The target is a DUF3870 domain-containing protein from Evtepia: MTVPKVFLSGYAKLPDNTTAQKLYNHLVLVVTAESSTGTILDADCTMATELGRRFIRELLVGYALTRGPDPLVERLNQSYYGHLRKALQTCIKGICLQYGELSRSSTAAQ

The starting binder is a nanobody, numbered sequentially rather than by an antibody scheme: EVQLVESGGGVVQPGGSLRLSCAASGFTISESNMYWYRQAAGIERELIAAILFNGFKFYVDSVKGRFTISRDNSENTMYLQMNSLRAEDTGLYYCARIPDGLGIPMQGGDGYASWGQGTLVTVSS

Co-folded model of the target and the binder:
């Protein structure tokens, strides 16, 4: 029996992007998480380098989305100094909002 | 108004290939997050692939490298190219649309999405 999981995504439009492709006009952050605990199991994003994507994955995995966005945003701010900091914050807030909406729907289905 | 029709399922041998189609009406596929799920006998539907509105693609580990999700905006159709098929890929394959801003159950999800009727894929010797 597999543990129930959710797929969550957050988006931030990047300023000053001259690329015509939609993928490069947005930072996308996706996570999988346990439904009941909100524990992030995996993460991926559209940062250009594998090192950057791995850094963000390691920062996020293990965080419980039930805690809301602020502790995770604080963790990000203490360790990530790149140009995408604000975009990552926006993505994290969106993911937390999605989790909250899904958790309410799951409770209603009981 | 929203309608999704899957097609392209069939019987193939292990190692074979199939291409599934999901024809959409009532909304624009290129402006939506779209998903493929599959359901083996006795199990809830499980998410296997996604293509987000901006073109970002996601695959679960069991299909990564073997399946490719894509879309054709002029046909308002999403596709799933399935290569190197295995017996465990047998099941009923569904496409789904889920409104922006909602999280996606990786298993189940009946109350949150518009679904098609499914197309059967059987991988057997």
């Amino acid at each position: 029996m597999t543990v129930p999981k959710v797929f969550l995504s957050g988006y931030a439009k990047l300023p000053d992007n001259t690329t015509a492709q939609k993928l490069y006009n947005h930072l996308v952050l996706v996570v999988t998480a346990e439904s009941s605990t909100g524990t992030i199991l995996d993460a991926d994003c559209t940062m250009a380098t594998e090192l950057g994507r791995r850094f963000i994955r390691e920062l996020l995995v293990g965080y419980a989305l039930t805690r809301g966005p602020d502790p995770l945003v604080e963790r990000l701010n203490q360790s990530y100094y790149g140009h995408l900091r604000k975009a990552l914050q926006t993505c994290i807030k969106g993911i937390c909002l999605q989790y909250g909406e899904l958790s309410r729907s799951s409770t209603a289905a009981q | 108004e929203v309608q999704l029709v899957e097609s392209g399922g069939g019987v193939v041998q292990p190692g074979g290939s199939l291409r599934l189609s999901c024809a959409a009406s009532g909304f624009t596929i290129s402006e939506s997050n779209m998903y493929w799920y599959r359901q083996a006998a006795g199990i809830e539907r499980e998410l296997i692939a996604a293509i987000l509105f901006n073109g970002f693609k996601f695959y679960v580990d069991s299909v990564k490298g073997r399946f490719t999700i894509s879309r054709d905006n002029s046909e308002n159709t999403m596709y799933l190219q399935m290569n190197s098929l295995r017996a465990e890929d047998t099941g009923l394959y569904y496409c789904a649309r889920i409104p922006d801003g909602l999280g996606i159950p990786m298993q189940g999800g009946d109350g949150y999405a518009s679904w098609g009727q499914g197309t059967l894929v059987t991988v057997s010797s």

Every structure and binding outcome here comes from prediction, and nothing has been measured.

In the M106W variant, predicted recognition of the target is poorer than in the starting design, our initial baseline. M106, in the binder's CDR3, makes a main-chain hydrogen bond with target K5 and lays its side chain against K5, V6, F7 and T32. The tryptophan variant cannot be placed reliably, perhaps because a rigid indole does not follow this strand surface as flexible methionine does.

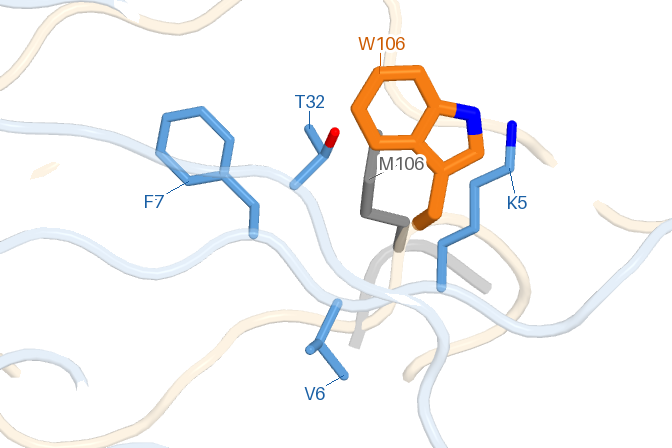
M106W beside target K5, V6, F7 and T32, with the old side chain gray, the new one orange and target residues blue. Here and below, any dashes link polar atoms that lie close in one sampled model; some don't hold up in repeat predictions, and the text doesn't count them.

According to the prediction, F53L+G103I+Q107D binds worse than the baseline. In the baseline, F53 of CDR2 rests on target Y11 and H26, while CDR3 residues G103 and Q107 only graze the target. The variant has no dependable pose, and the loss cannot be divided among its mutations.

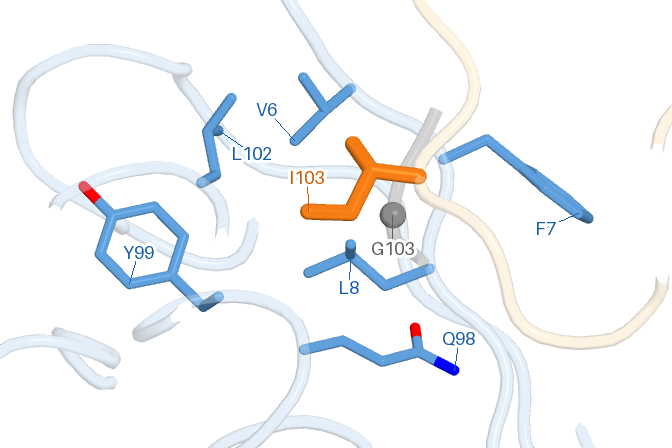
G103I with target V6, F7, L8, Q98, Y99 and L102.

After I104L, the binder is expected to bind more loosely. Its I104 pairs backbone to backbone with target F7 and also packs against that residue. Leucine leaves the docking uncertain. It is just as large and hydrophobic, so I suspect the missing feature is beta branching, which favors an extended backbone.

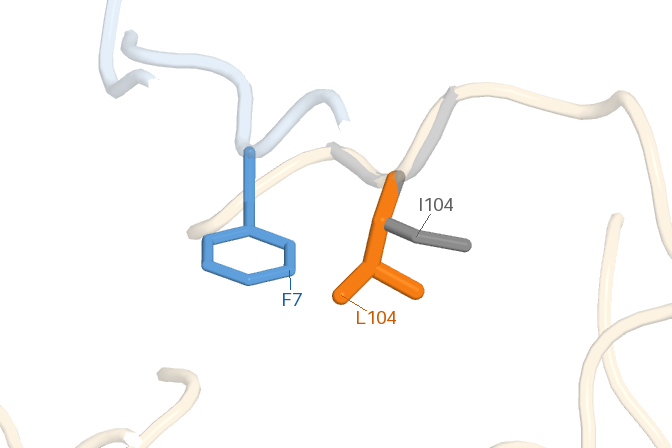
I104L next to target F7.

Next to the baseline, L102F+I104L+P105F is predicted to bind far worse. Binder L102 originally touches target E101, and P105 skims target K5, V6 and L102. No convincing complex emerges with the new residues. Since I104L alone costs less, the phenylalanines probably add to the damage, though either could be responsible.

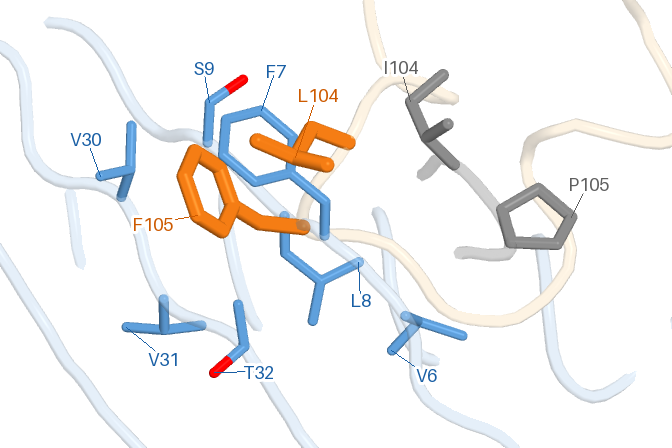
P105F and I104L, laid onto the baseline pose, with target V6 to S9 and V30 to T32.

With G103I alone, modelled recognition is poorer than in the baseline. The binder's glycine lies close to target F7 and L8 on a strand and Q98 and L102 on a helix. The mutant's placement is unresolved, but a side chain here may crowd that junction or restrict a backbone conformation that glycine allows.

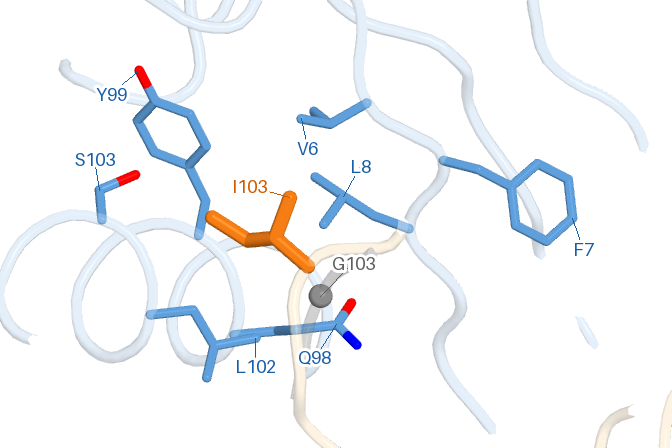
G103I among target V6, F7, L8, Q98, Y99, L102 and S103.

The prediction has F56M binding worse than the baseline. F56, in CDR2, sits against target L23, V30 and T46, and no trustworthy pose is found for its replacement. Methionine keeps the hydrophobicity but gives up the flat ring, which suggests that shape matters on this patch.

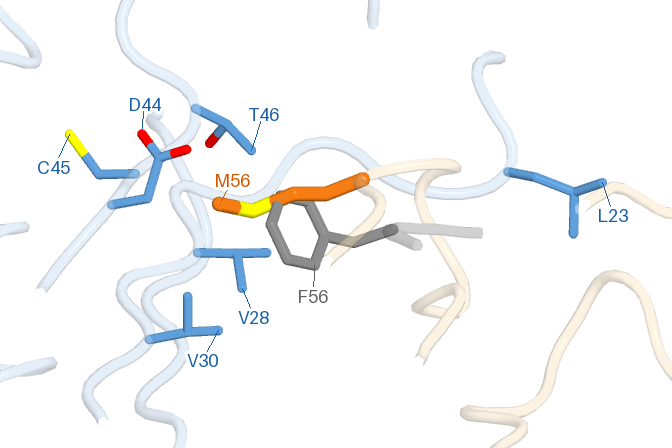
F56M with target L23, V28, V30, D44 and T46.

After F58I, the computed binding is again looser. Binder F58 joins Y35, L47, I104 and M106 in a cluster around target F7. With isoleucine the binding mode is unclear; a shorter, branched side chain may fail to cover that ring as phenylalanine does.

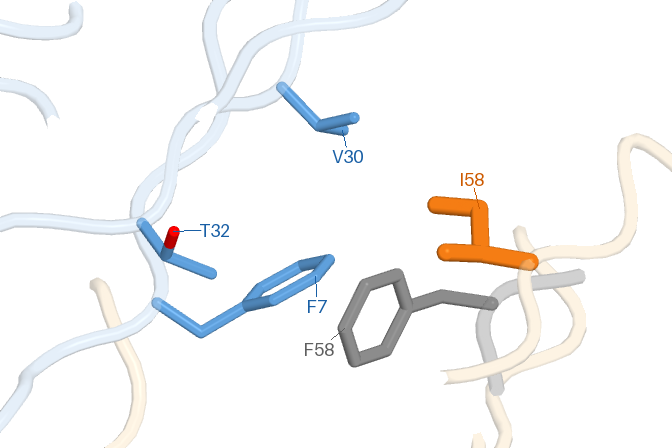
F58I facing target F7, V30 and T32.

Compared with the baseline, F56Y is predicted to bind better. The ring stays on target V30 and T46, leaves L23, and now both contacts and hydrogen bonds to D44. A hydroxyl is a natural partner for a carboxylate, and this apparently outweighs the loss of the hydrogen bonds from binder Y112 to the backbone of target S105 and S106. F56Y is carried forward in the new baseline.

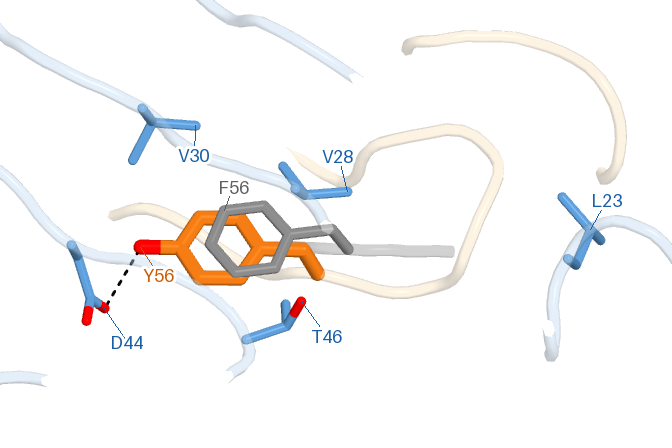
F56Y with target L23, V28, V30, D44 and T46.

In the L52W variant, predicted recognition is far poorer than in the baseline. L52 of CDR2 leans on target Y11, on the face of the sheet. The tryptophan variant finds no settled position, and my reading is that the indole needs more room than the space between the proteins offers.

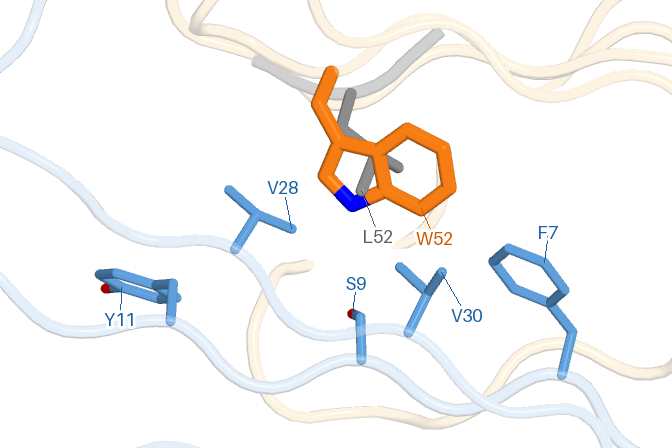
L52W over target F7, S9, Y11, V28 and V30.

According to the prediction, G103S binds worse than the baseline. Where glycine made only glancing contact, serine packs against target Q98, and binder L102 gains a backbone hydrogen bond to the same residue. Meanwhile binder Y112 comes off target L102. Even a small side chain may shift the loop enough to trade useful hydrophobic packing for less valuable polar contacts.

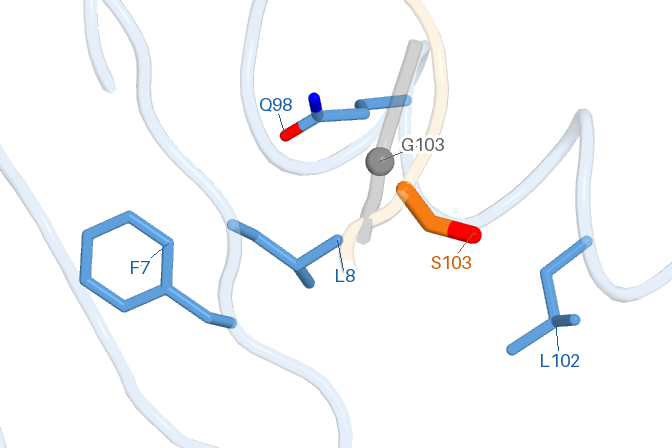
G103S near target F7, L8, Q98 and L102.

After Y35M+I104V+M106V, the binder is expected to bind much more loosely. All the original side chains touch target F7, and each replacement is smaller. Thinning the cover around that ring is a plausible cause, but the complex is too uncertain to confirm it or to single out a mutation.

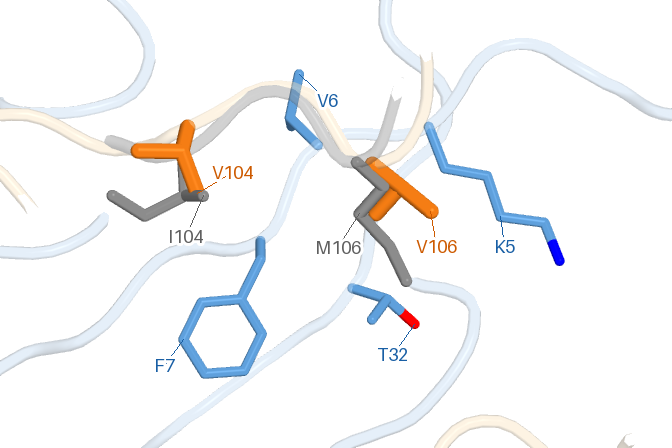
M106V and I104V with target K5, V6, F7 and T32.

Next to the baseline, Y56W binds far worse in the model. The binder's tyrosine fits against target V30, D44 and T46, whereas tryptophan yields no credible arrangement. It removes the hydroxyl that engages D44 and adds bulk. Taken with the methionine result, this points to a site suited to a six-membered ring.

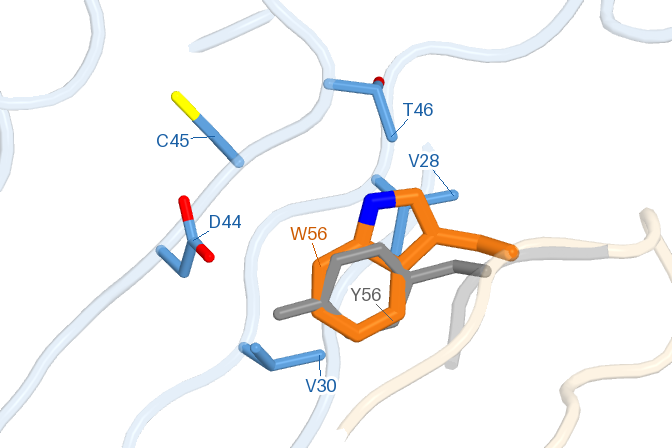
Y56W beside target V28, V30, D44, C45 and T46.

In the P105R variant, predicted recognition is greatly improved over the baseline. In the Y56 background, binder P105 packs against target L102, and arginine instead hydrogen bonds to that residue's backbone. Carbonyls toward the C-terminal end of a helix are good partners for a guanidinium group. Removing proline may also ease the strand pairing made by binder residues 104 and 106 on either side. P105R joins F56Y in the baseline.

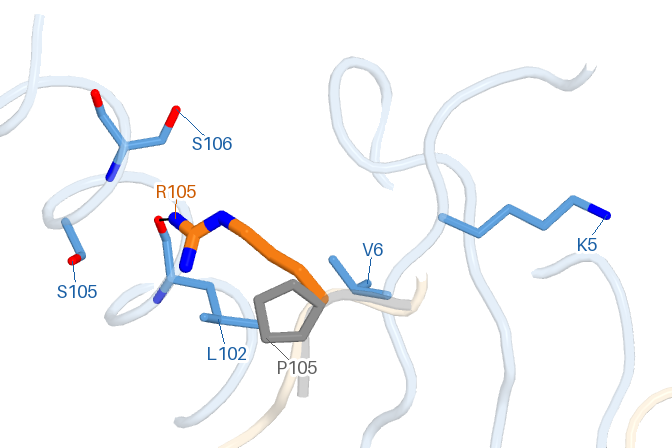
P105R with target K5, V6, L102, S105 and S106.

The prediction has F53L+N54F+I104V binding better than the baseline. In effect, the CDR2 aromatic moves along by one position: L53 largely lets go of target Y11 and H26, while F54 covers both and V28, where asparagine hardly made contact. Binder L52 shifts from target Y11 to F7. V104 keeps the backbone pairing and packing with F7, consistent with a preference for beta branching. The new ring is an appealing explanation, but no variant isolates it. All three mutations are carried forward.

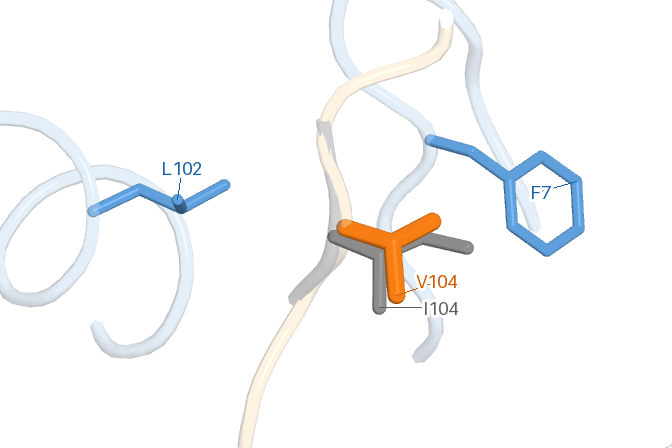
I104V with target F7 and L102.

After Y56N+G103Y+M106V, the modelled binding is much looser. N56 retains only target V28, giving up V30, T46 and the hydrogen bond to D44. V106 keeps its main-chain bond to target K5 but no longer reaches F7 or T32. Y103 gains packing on target L102. Elsewhere, binder L52 loses target F7, F54 loses V28, and F58 moves from T32 to V30 and D44. Although the individual costs are unknown, preserved backbone pairing seems unable to make up for so much lost side-chain packing.

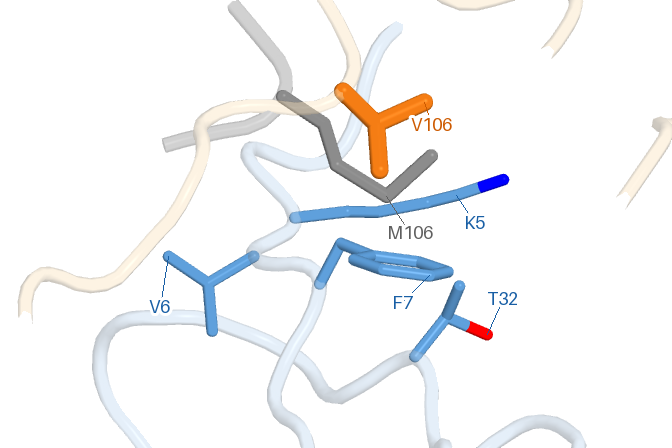
M106V against target K5, V6, F7 and T32.

Compared with the baseline, L52V is predicted to bind about equally well. Valine keeps target F7 and adds Y11, while binder L53 picks up target Y11 and R105 picks up target S106. These extra contacts bring no evident gain, so the position appears to accept either modest aliphatic residue. The baseline keeps leucine.

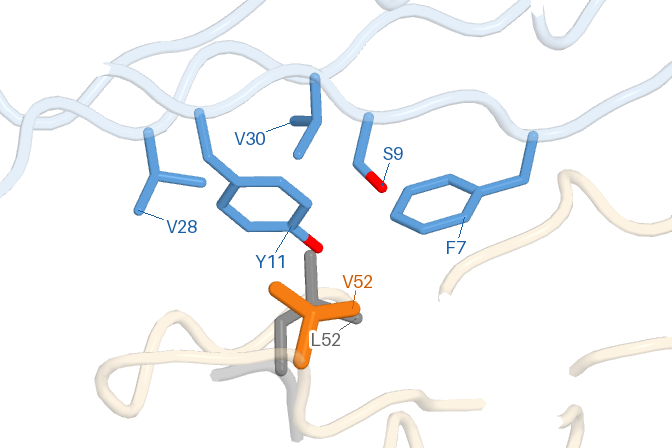
L52V over target F7, S9, Y11, V28 and V30.

In the L102Y variant, computed recognition is about equal to that of the baseline. Binder L102 now only brushes target Q98 and E101, and tyrosine lies more fully against E101. Packing on a flexible, charged side chain probably offers little, and the mutation is not retained.

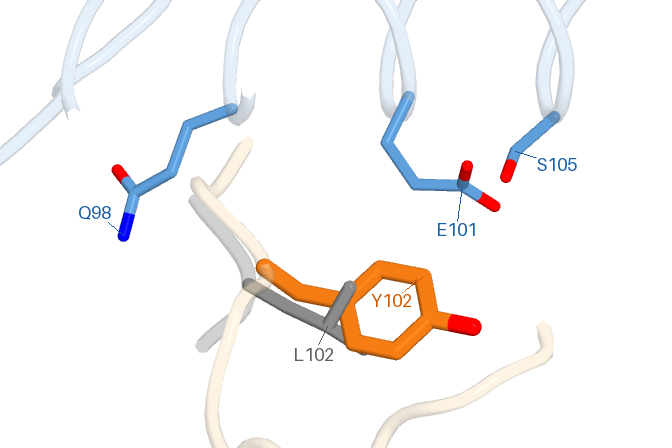
L102Y alongside target Q98, E101 and S105.

The best design overall is F53L+N54F+F56Y+I104V+P105R, which has a confidently modelled interface and is predicted to bind far better than the start: EVQLVESGGGVVQPGGSLRLSCAASGFTISESNMYWYRQAAGIERELIAAILLFGYKFYVDSVKGRFTISRDNSENTMYLQMNSLRAEDTGLYYCARIPDGLGVRMQGGDGYASWGQGTLVTVSS

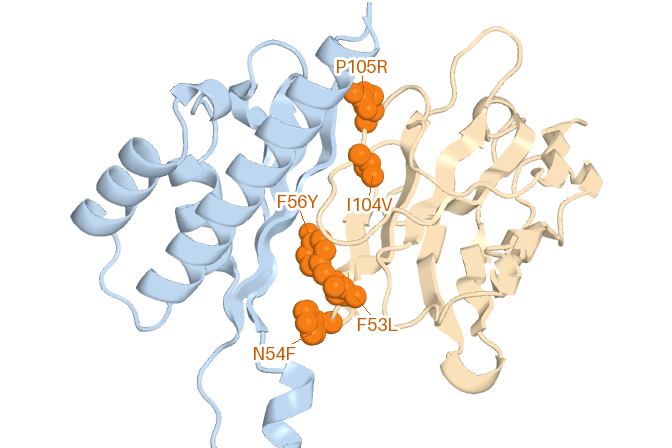
The final complex, with the target pale blue, the binder pale orange and the side chains that differ from the start as orange spheres.

For this target, the predictions favor a binder that pairs its CDR3 backbone with target K5 and F7 and surrounds the F7 ring with hydrophobic side chains, here Y35, L47, L52, F58, V104 and M106. Binder position 104 appears to suit a beta-branched residue, 106 a long, flexible methionine, 58 an aromatic ring and 52 leucine or valine. Across the sheet, the favored design sets a CDR2 phenylalanine, F54, against target Y11, H26 and V28, while binder N33 hydrogen bonds to Y11.

The clearest predicted gains from single mutations come with well-placed polar groups: tyrosine at binder position 56 reaching target D44, and arginine at 105 reaching the backbone of target L102. The predictions argue against tryptophan at binder positions 52, 56 and 106, against losing the rings at 56 and 58, against leucine at 104, and against replacing the glycine at 103, even with something as small as serine.